User: The target is a STAS domain-containing protein from Planctomycetaceae, and the binder is an antibody Fv with a heavy chain (HC) and a light chain (LC).
Target: MYSCNKQGAISIIEGTDALALDYLEEIGGLFDECLNSGQPKIVFSFKNTPLVDSAGLEWLLDALEKCLISGGNLKLAAPNPLCEDILRITGFLSRFEVYPDTLSAVGSYTR
Starting design, each chain numbered sequentially: VH: EVQLQQSGAELVRAGSSVKMSCKASGYTSTNSYFNWVKQRPGQGLEWIGYISPSTGKAKYNEKFKGKTTLTVDKSSSTAYMQLRSLTSEDSAVYFCARVTSFEIIDPENYWGQGTTLTVSS VL: DIQMTQTTSSLSASLGDRVTISCRASQDVLSFVNWYQQKPDGTVSLLIYYSSFLHSGVPSRFSGSGSGTDYSLTISNLEQEDIATYFCQQFRRGTLTFGGGTKLEIK

Backbone model:
Amino acid sequence: MYSCNKQGAISIIEGTDALALDYLEEIGGLFDECLNSGQPKIVFSFKNTPLVDSAGLEWLLDALEKCLISGGNLKLAAPNPLCEDILRITGFLSRFEVYPDTLSAVGSYTR
Amino acid sequence: EVQLQQSGAELVRAGSSVKMSCKASGYTSTNSYFNWVKQRPGQGLEWIGYISPSTGKAKYNEKFKGKTTLTVDKSSSTAYMQLRSLTSEDSAVYFCARVTSFEIIDPENYWGQGTTLTVSS
Amino acid sequence: DIQMTQTTSSLSASLGDRVTISCRASQDVLSFVNWYQQKPDGTVSLLIYYSSFLHSGVPSRFSGSGSGTDYSLTISNLEQEDIATYFCQQFRRGTLTFGGGTKLEIK
């Protein structure tokens, strides 16, 4: 289950299911709503996300590109140790701004 | 320890259908997939498709759409593959496997023993 | 669809040799590549995941490398048990595609 919540002008996508193939349709739908609202300041929070697979990583790249084209960004927050290792091994830590918690990621948009 | 036990060898006539099974023991992951792989004699491995036991969603190699139907029974941890309109080209060993299910780190490496299908004319 | 090509279908080498098996993808697969070994009895097992990492229990004489479209499996100091067919496999965009396989024989 995923949801999108707002904190000011910033959209926060988070859920308890893996960032993985089976859930990408749901996550993509939420993300598209954030883009359609004209709010490309987006945080994907891994706070309760247990893992990320290759399809999830590819979705993040596509989503980041969409945000950047619209003059915004997609920032990542709160990966657990496994997700952080996956992001590091795949080189994704260098492609995204990654924060240890959701508040830090949100705050980064207001600095 | 996870084991994948596949159903026994099948000898069937061309034009008929067959349904084979793959039962996982010690396996309860919600994000794991049952993959099916075809291997004709003396040939390589060919991915047929996978099915998610948690969602029941299947994805097929385009070559096998129309030929195959994948289903899963969550309560018994058993995946099924039905092949229809059998021809001699369907004679092969069919593996079920839980490997490379899009996991980056520490992917599962479990293969069933294979089910041999022989299609007679 | 992404195609995986192993141009060498079979090769023969001596015990102790170093062998490299190549695999080329039809498009960038982001190192989402695994390598499998199939023994003569038909048993299939994972050797290398994510292009270059050894699966648990795999001897260190196996190594993988590559990026983009070009990937390879190297076996150093060949042993008798390495008689097998080796397959690369990509897993990008929710699909899986195997290479045609490279059969290794030891003289």
The structures, and whether each change raises, lowers or preserves binding, were judged computationally, not measured. Take the first mutant: HC phenylalanine 102 to tryptophan in CDR-H3, with LC phenylalanine 91 to histidine in CDR-L3. How does it do?

Model: Predicted binding is far weaker, so the starting design remains the best design so far. HC Phe102 packs against the target's Leu21 and Asp53 and pairs backbone to backbone with Ser54. Trp102 keeps only the backbone pairing. LC Phe91 also sits on Ser54, with a backbone hydrogen bond; His91 keeps a hydrogen bond but loses the packing. The lost packing probably matters, though the pair can't be separated.

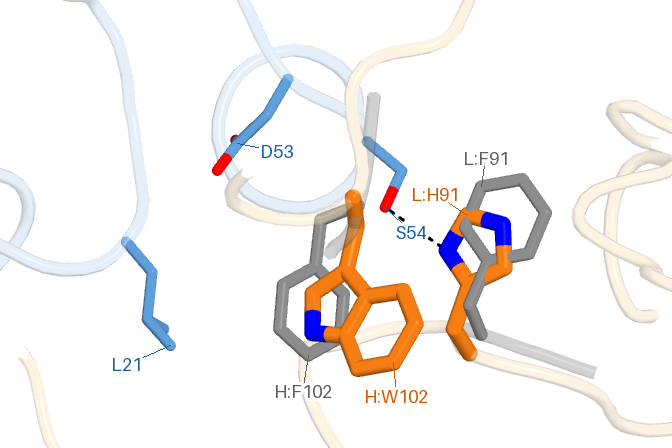
Close-up of HC Trp102 and LC His91 near target Leu21, Asp53 and Ser54, with old side chains gray, new ones orange and target residues blue. Each close-up shows one of several predicted models, with close polar atoms joined by dashes; a bond that most other predictions lack is treated as absent in the text.

User: Next, still on the starting design: LC phenylalanine 91 to tyrosine and LC glycine 94 to aspartate, both in CDR-L3.

Model: This mutant is predicted to weaken binding greatly, and it is not carried forward. Tyr91 preserves both the packing on Ser54 and the backbone hydrogen bond. Position 94 only grazes the target's Leu21, before and after. The losses are nearby: LC Leu30 and Phe32 come off the target's Glu58, and LC Arg93 gives up its backbone hydrogen bond to it. Asp94 brings a negative charge into a region facing acidic Glu58, which may contribute.

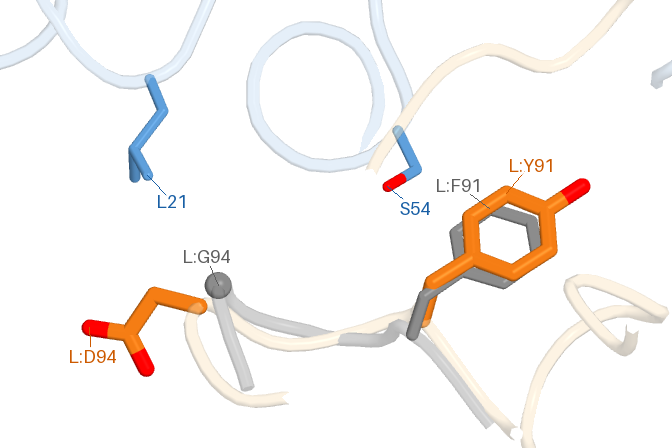
Close-up of LC Tyr91 and LC Asp94 with target Leu21 and Ser54.

User: What about two neighbors in CDR-H3, HC phenylalanine 102 to leucine and HC glutamate 103 to leucine?

Model: Predicted affinity rises, and this mutant becomes the best design so far. Leu102 packs on the target's Leu51 instead of Leu21 and Asp53, and the backbone pairing with Ser54 is gone. Glu103 had no steady contact; Leu103 packs on Ser54 and Leu57. There are costs: HC Ile105 and LC Phe53 leave Ile89, and LC Phe91 loses its backbone hydrogen bond. Replacing an idle charge with a greasy side chain beside Leu57 is a plausible source of the gain, but the two substitutions were not tested apart.

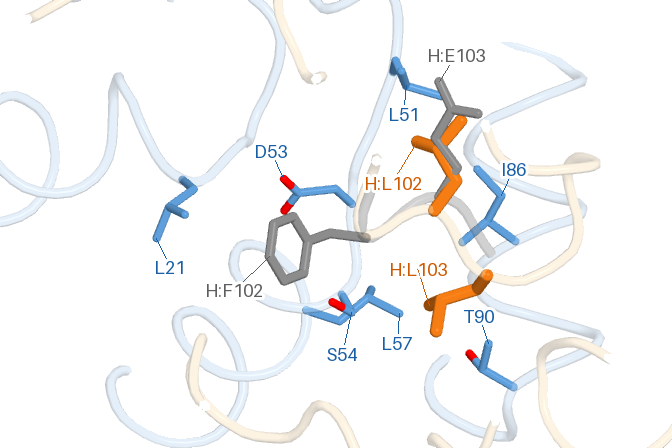
Close-up of HC Leu102 and HC Leu103 with target Leu21, Leu51, Asp53, Ser54, Leu57, Ile86 and Thr90.

User: On that design, try HC serine 101 to alanine in CDR-H3 with LC phenylalanine 32 to tyrosine in CDR-L1.

Model: Predicted affinity falls sharply, so the best design so far stands. HC Ser101 merely brushes the target's Asp53 and Ser54, and Ala101 does little different. LC Phe32 packs on Ser54 and Glu58, whereas Tyr32 holds only Ser54. Further off, HC Lys57 loses its salt bridge with Glu25, and LC Arg93 its backbone hydrogen bond to Glu58. Weaker engagement of these acidic residues may explain part of the drop, but neither substitution can be blamed alone.

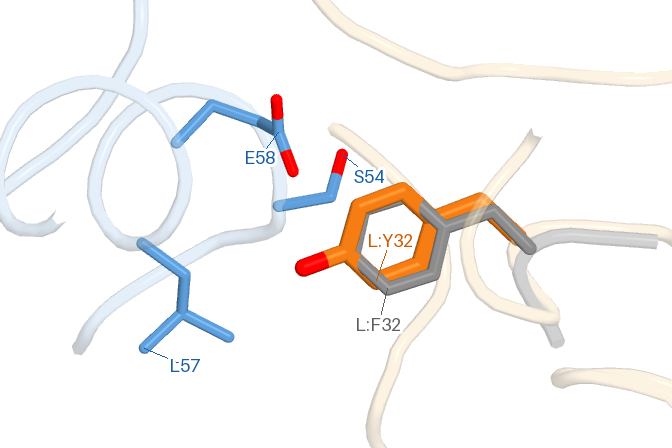
Close-up of LC Tyr32 with target Ser54, Leu57 and Glu58.

User: Now a single substitution in CDR-H2: HC threonine 55 to lysine.

Model: Predicted binding is essentially unchanged, and the best design so far keeps threonine. Thr55 packs on the target's Asp22; Lys55 does too, and reaches Tyr23 as well. A positive charge beside an acidic residue is a sensible match, yet here it appears to add nothing overall.

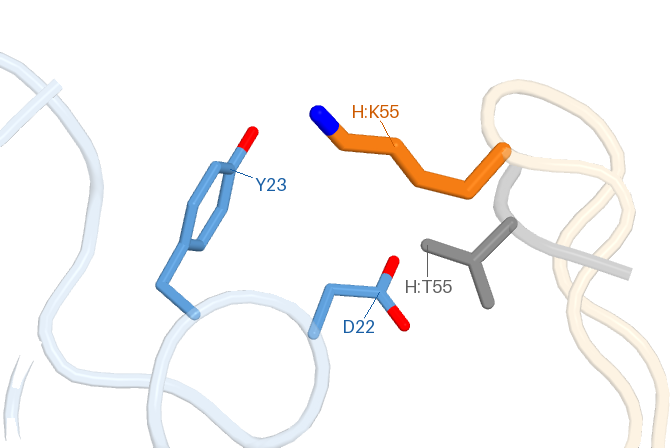
Close-up of HC Lys55 with target Asp22 and Tyr23.

User: And HC leucine 103 to tyrosine together with LC phenylalanine 91 to threonine?

Model: The pair is expected to reduce affinity severely, and it is dropped. Leu103 had packed on the target's Ser54 and Leu57, but Tyr103 just skims Ser54. LC Phe91 had packed on Ser54, and the smaller Thr91 has no lasting contact. The whole binder also shifts: HC Lys59 gains a salt bridge with Glu58, while LC Phe32 leaves both Ser54 and Glu58. Losing greasy surface at two places probably hurts, in proportions that remain unknown.

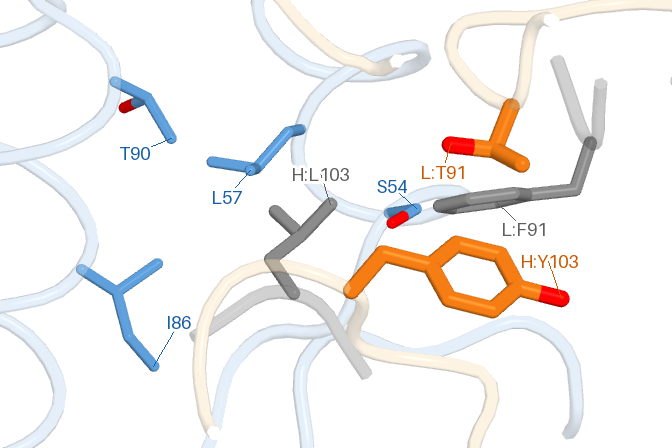
Close-up of HC Tyr103 and LC Thr91 with target Ser54, Leu57, Ile86 and Thr90.

User: Consider HC asparagine 31 to arginine in CDR-H1 plus HC tyrosine 50 to glutamate in CDR-H2.

Model: Much weaker binding is predicted, so neither substitution is kept. In the best design so far, Asn31 lightly touches the target's Ala20 and Leu51, and Tyr50 packs on Leu21. For the mutant, the modelled placement is too uncertain to read new contacts from. One possible reason is that Glu50 puts a charge where an aromatic ring had covered greasy Leu21, but Arg31 changed at the same time.

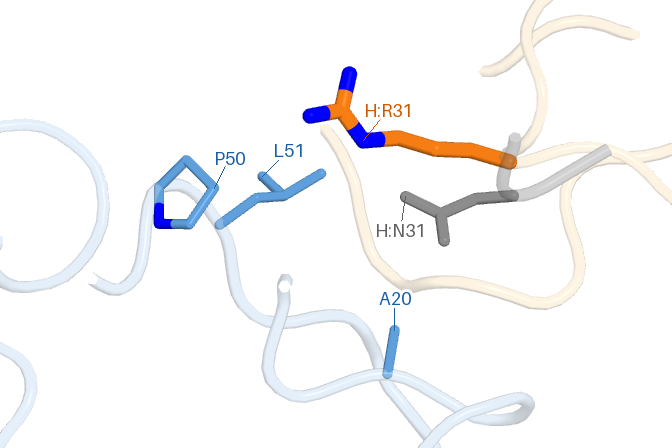
Close-up of HC Arg31, laid onto the earlier design's pose, with target Ala20, Pro50 and Leu51.

User: Back to HC serine 101, this time to leucine and on its own.

Model: No real change in predicted affinity, so serine stays in the best design so far. That is instructive, because the contacts look richer: Ser101 only grazes Asp53 and Ser54, while Leu101 packs on the target's Leu21 and Asp53 and its backbone hydrogen-bonds with Ser54. Perhaps Leu21, already covered by HC Tyr33 and Tyr50, has little more to offer.

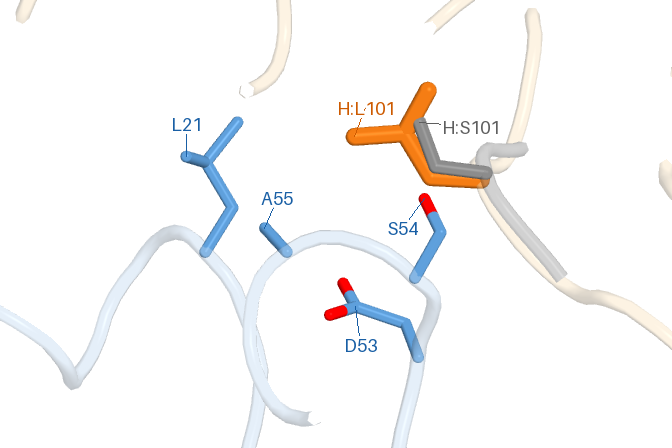
Close-up of HC Leu101 with target Leu21, Asp53, Ser54 and Ala55.

User: Two CDR-H2 substitutions next: HC tyrosine 50 to glutamate and HC lysine 57 to leucine.

Model: Predicted binding is far weaker, and the best design so far is retained. Glu50 barely reaches the target's Leu21, which Tyr50 had packed against. Lys57 had a salt bridge with Glu25; Leu57 gives that up and only skims Leu21 and Asp22. On the light chain, Phe32 comes off Glu58 and Arg93 loses its backbone hydrogen bond there. A negative charge at position 50, near Leu21 and acidic Asp22, looks unfavorable, but this mutant alone can't clear Leu57.

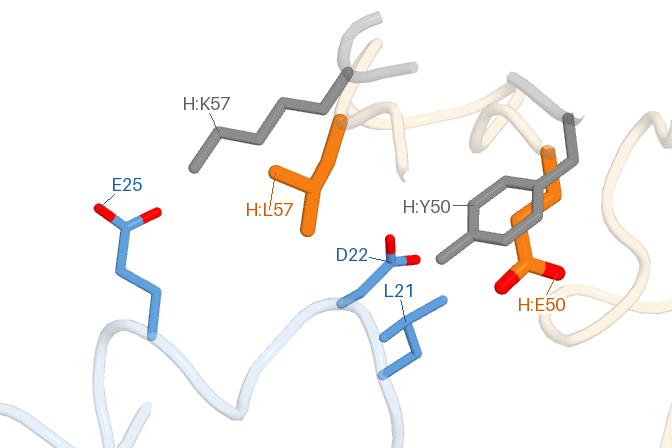
Close-up of HC Glu50 and HC Leu57 with target Leu21, Asp22 and Glu25.

User: What does HC threonine 100 to asparagine, in CDR-H3, do?

Model: It is predicted to strengthen binding, and becomes the best design so far. The contacts don't explain why. Neither Thr100 nor Asn100 steadily touches the target. Elsewhere LC Phe53 gains packing on Ile89, while HC Tyr33 leaves Leu21 and HC Lys57 loses its salt bridge with Glu25. An indirect effect on the loop is possible, but that is a guess.

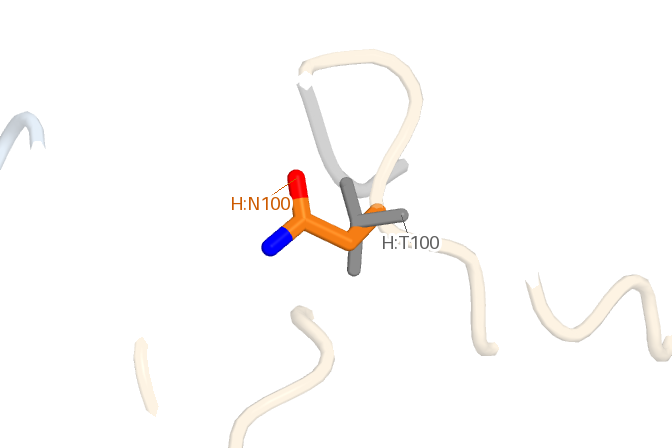
Close-up of HC Asn100, with no target residue close enough to be drawn.

User: With asparagine 100 in place, try LC phenylalanine 32 to isoleucine.

Model: This substitution is expected to reduce affinity greatly, so phenylalanine stays. Oddly, Ile32 still packs on the target's Ser54 and Glu58, just as Phe32 does. The changes lie on the heavy chain: Leu102 loses its packing on Leu21 and its backbone pairing with Ser54, and Lys57 swaps a hydrogen bond to Asp22's backbone for a salt bridge with Glu25. Those losses at Leu102 may matter, but the direct contacts at position 32 don't account for the drop.

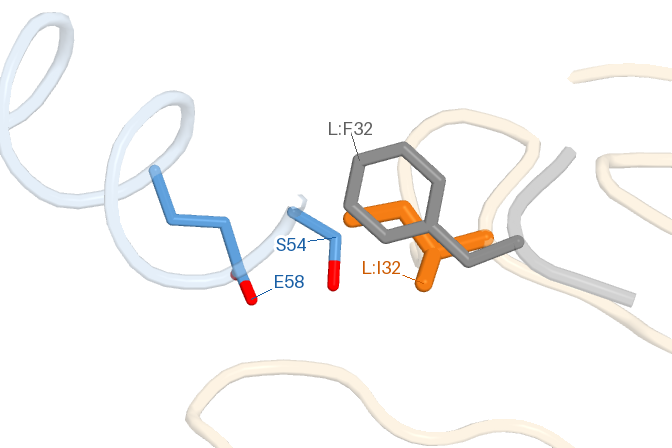
Close-up of LC Ile32 with target Ser54 and Glu58.

User: How about HC leucine 102 to serine with LC tyrosine 50 to phenylalanine, the latter in CDR-L2?

Model: Predicted affinity decreases by a large margin, and the best design so far is untouched. Leu102 packs on the target's Leu21 and Asp53 and hydrogen-bonds with Ser54 through its backbone. Ser102 loses all of this, merely brushing Val52 and Asp53. LC Phe50 packs on Ile89 and Thr90 exactly as Tyr50 did. Small, polar serine is therefore the likelier culprit, though the pair was not split.

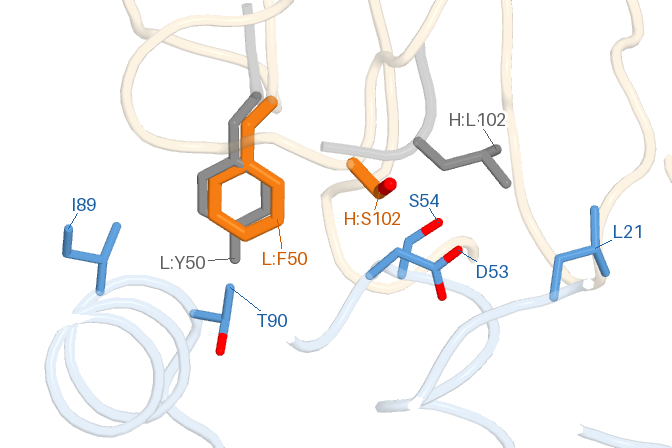
Close-up of HC Ser102 and LC Phe50 with target Leu21, Asp53, Ser54, Ile89 and Thr90.

User: Then HC serine 52 to alanine and HC threonine 55 to proline, both in CDR-H2.

Model: Predicted binding is weaker, a plain loss rather than a dramatic one, and the mutant is set aside. Ser52 and Thr55 each hydrogen-bond to the target's Asp22, and Thr55 also packs on Asp22 and Tyr23. Ala52 scarcely touches Asp22, and Pro55 has no steady contact. Taking polar partners away from an acidic residue is a likely reason, with the two shares unresolved.

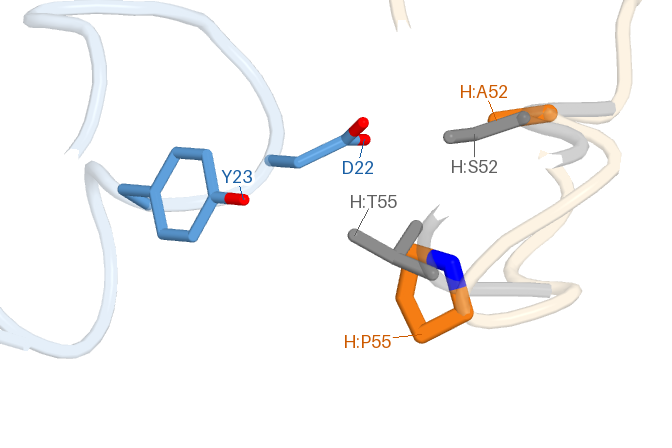
Close-up of HC Ala52 and HC Pro55 with target Asp22 and Tyr23.

User: Return to LC phenylalanine 32, now to leucine.

Model: Predicted affinity holds steady, and the best design so far keeps phenylalanine. Leu32 packs on the target's Ser54 and Glu58, as Phe32 does. An aromatic ring therefore seems unnecessary here. Isoleucine kept the same two contacts and fared far worse, a difference that the contacts leave unexplained.

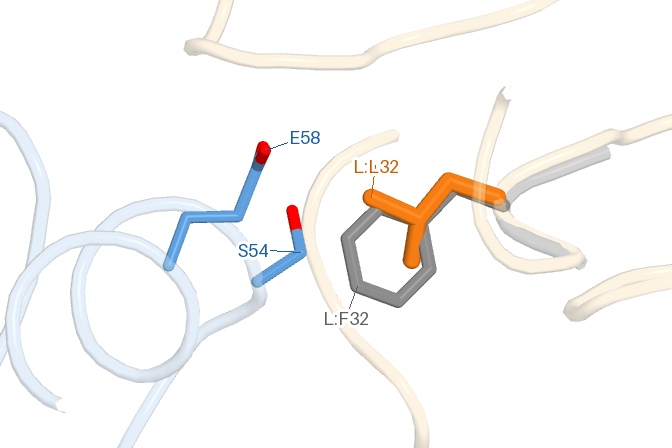
Close-up of LC Leu32 with target Ser54 and Glu58.

User: Next, LC tyrosine 50 to arginine plus LC glycine 94 to asparagine.

Model: The mutant is predicted to weaken binding severely, so both original residues remain. Locally it looks good: Arg50 still packs on the target's Ile89 and Thr90 and adds a side-chain hydrogen bond to Ile89's backbone, while Asn94 gains packing on Ala55. Across the interface, however, HC Leu102 loses its packing on Leu21 and its backbone pairing with Ser54. A charge beside greasy Ile89 may also be costly, but the blame can't be assigned.

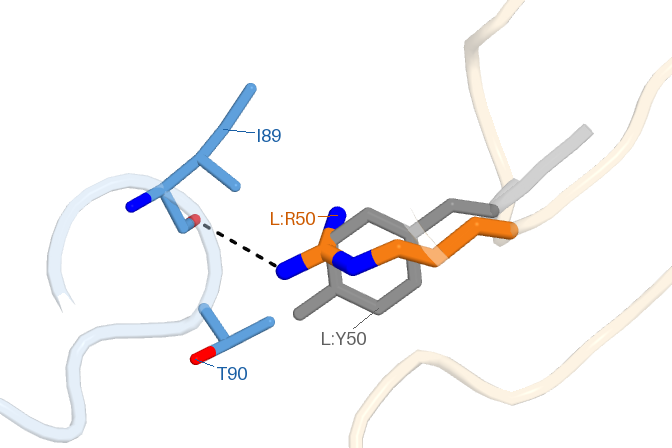
Close-up of LC Arg50 with target Ile89 and Thr90.

User: And HC lysine 57 to leucine with HC asparagine 109 to threonine, at the far end of CDR-H3?

Model: Predicted affinity increases, and this pair is carried forward as the best design so far. Lys57 had a side-chain hydrogen bond to the backbone of the target's Asp22; Leu57 packs on Leu21 and Asp22 instead. Position 109 has no steady contact before or after. Greasy leucine against Leu21 is a reasonable explanation, although a contribution from Thr109 can't be excluded. It also makes Glu50 the stronger suspect in the earlier mutant that paired it with Leu57.

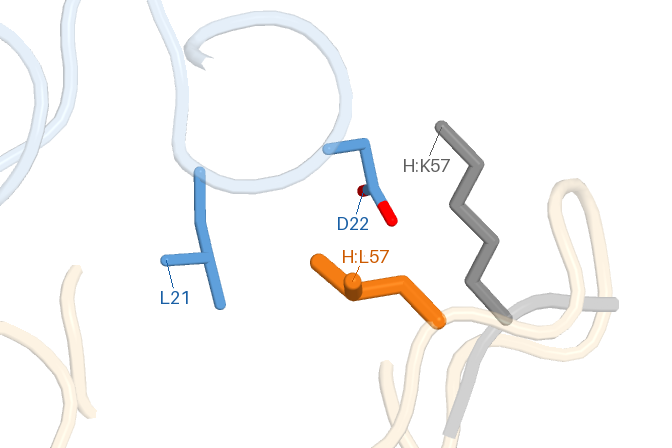
Close-up of HC Leu57 with target Leu21 and Asp22.

User: What if LC phenylalanine 91 becomes tyrosine, with nothing else changed?

Model: Predicted binding is about as strong as before, so phenylalanine is kept. Both Phe91 and Tyr91 pack on the target's Ser54, and the added hydroxyl seems neither to help nor to harm. This shifts suspicion for the earlier Tyr91 and Asp94 mutant toward Asp94, with the caution that the surrounding design has since changed.

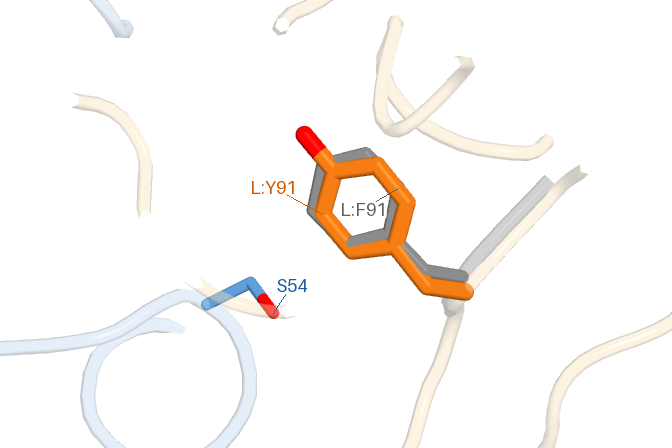
Close-up of LC Tyr91 with target Ser54.

User: Which design is best overall?

Model: The one carrying HC Leu57, Asn100, Leu102, Leu103 and Thr109, with the light chain unchanged. Its predicted binding is far stronger than the starting design's.
Final design: VH: EVQLQQSGAELVRAGSSVKMSCKASGYTSTNSYFNWVKQRPGQGLEWIGYISPSTGLAKYNEKFKGKTTLTVDKSSSTAYMQLRSLTSEDSAVYFCARVNSLLIIDPETYWGQGTTLTVSS VL: DIQMTQTTSSLSASLGDRVTISCRASQDVLSFVNWYQQKPDGTVSLLIYYSSFLHSGVPSRFSGSGSGTDYSLTISNLEQEDIATYFCQQFRRGTLTFGGGTKLEIK

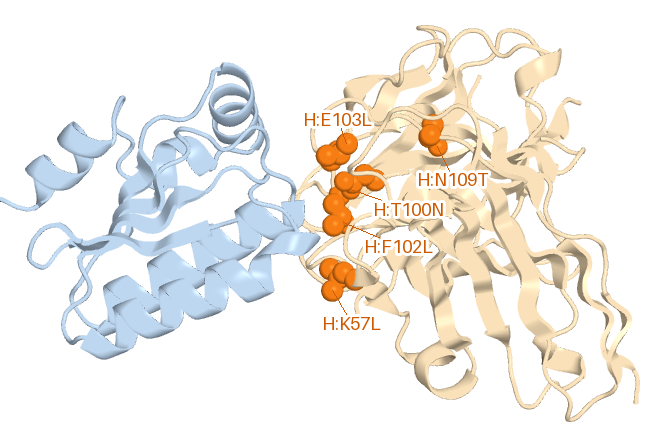
The whole final complex, with the target pale blue, the binder pale orange and the side chains that differ from the start shown as orange spheres.

User: So what does this target want from a binder?

Model: The predictions favor greasy side chains over its greasy patches and polar or positive ones beside its acids.

On the heavy chain, Tyr50 and Leu57 cover the target's Leu21. Glutamate at 50 is best avoided, since both mutants carrying it fall far, though each had a second substitution. Ser52 and Thr55 serve Asp22; lysine is tolerated at 55, while losing both polar residues costs affinity. Leucine is favored at 102 and 103. Tryptophan or serine at 102, and tyrosine at 103, appear only in much weaker pairs. Ile104 and Ile105 pack around Leu57, Leu82 and Ile86, but were never varied. Asn100 helps for reasons the contacts don't show.

On the light chain, position 32 accepts phenylalanine or leucine but not isoleucine, and tyrosine is doubtful. Position 91 takes phenylalanine or tyrosine; histidine and threonine occur only in failed pairs. Tyr50 suits Ile89 and Thr90, with arginine suspect and phenylalanine unresolved. Gly94 is safest left alone, as both mutants that replace it weaken greatly. Arg92 and Arg93 form salt bridges with Glu58, and Arg93 also with Asp62; they are untested, but their charge fits.

Finally, extra contacts are no guarantee: HC Leu101 gains several without any predicted benefit.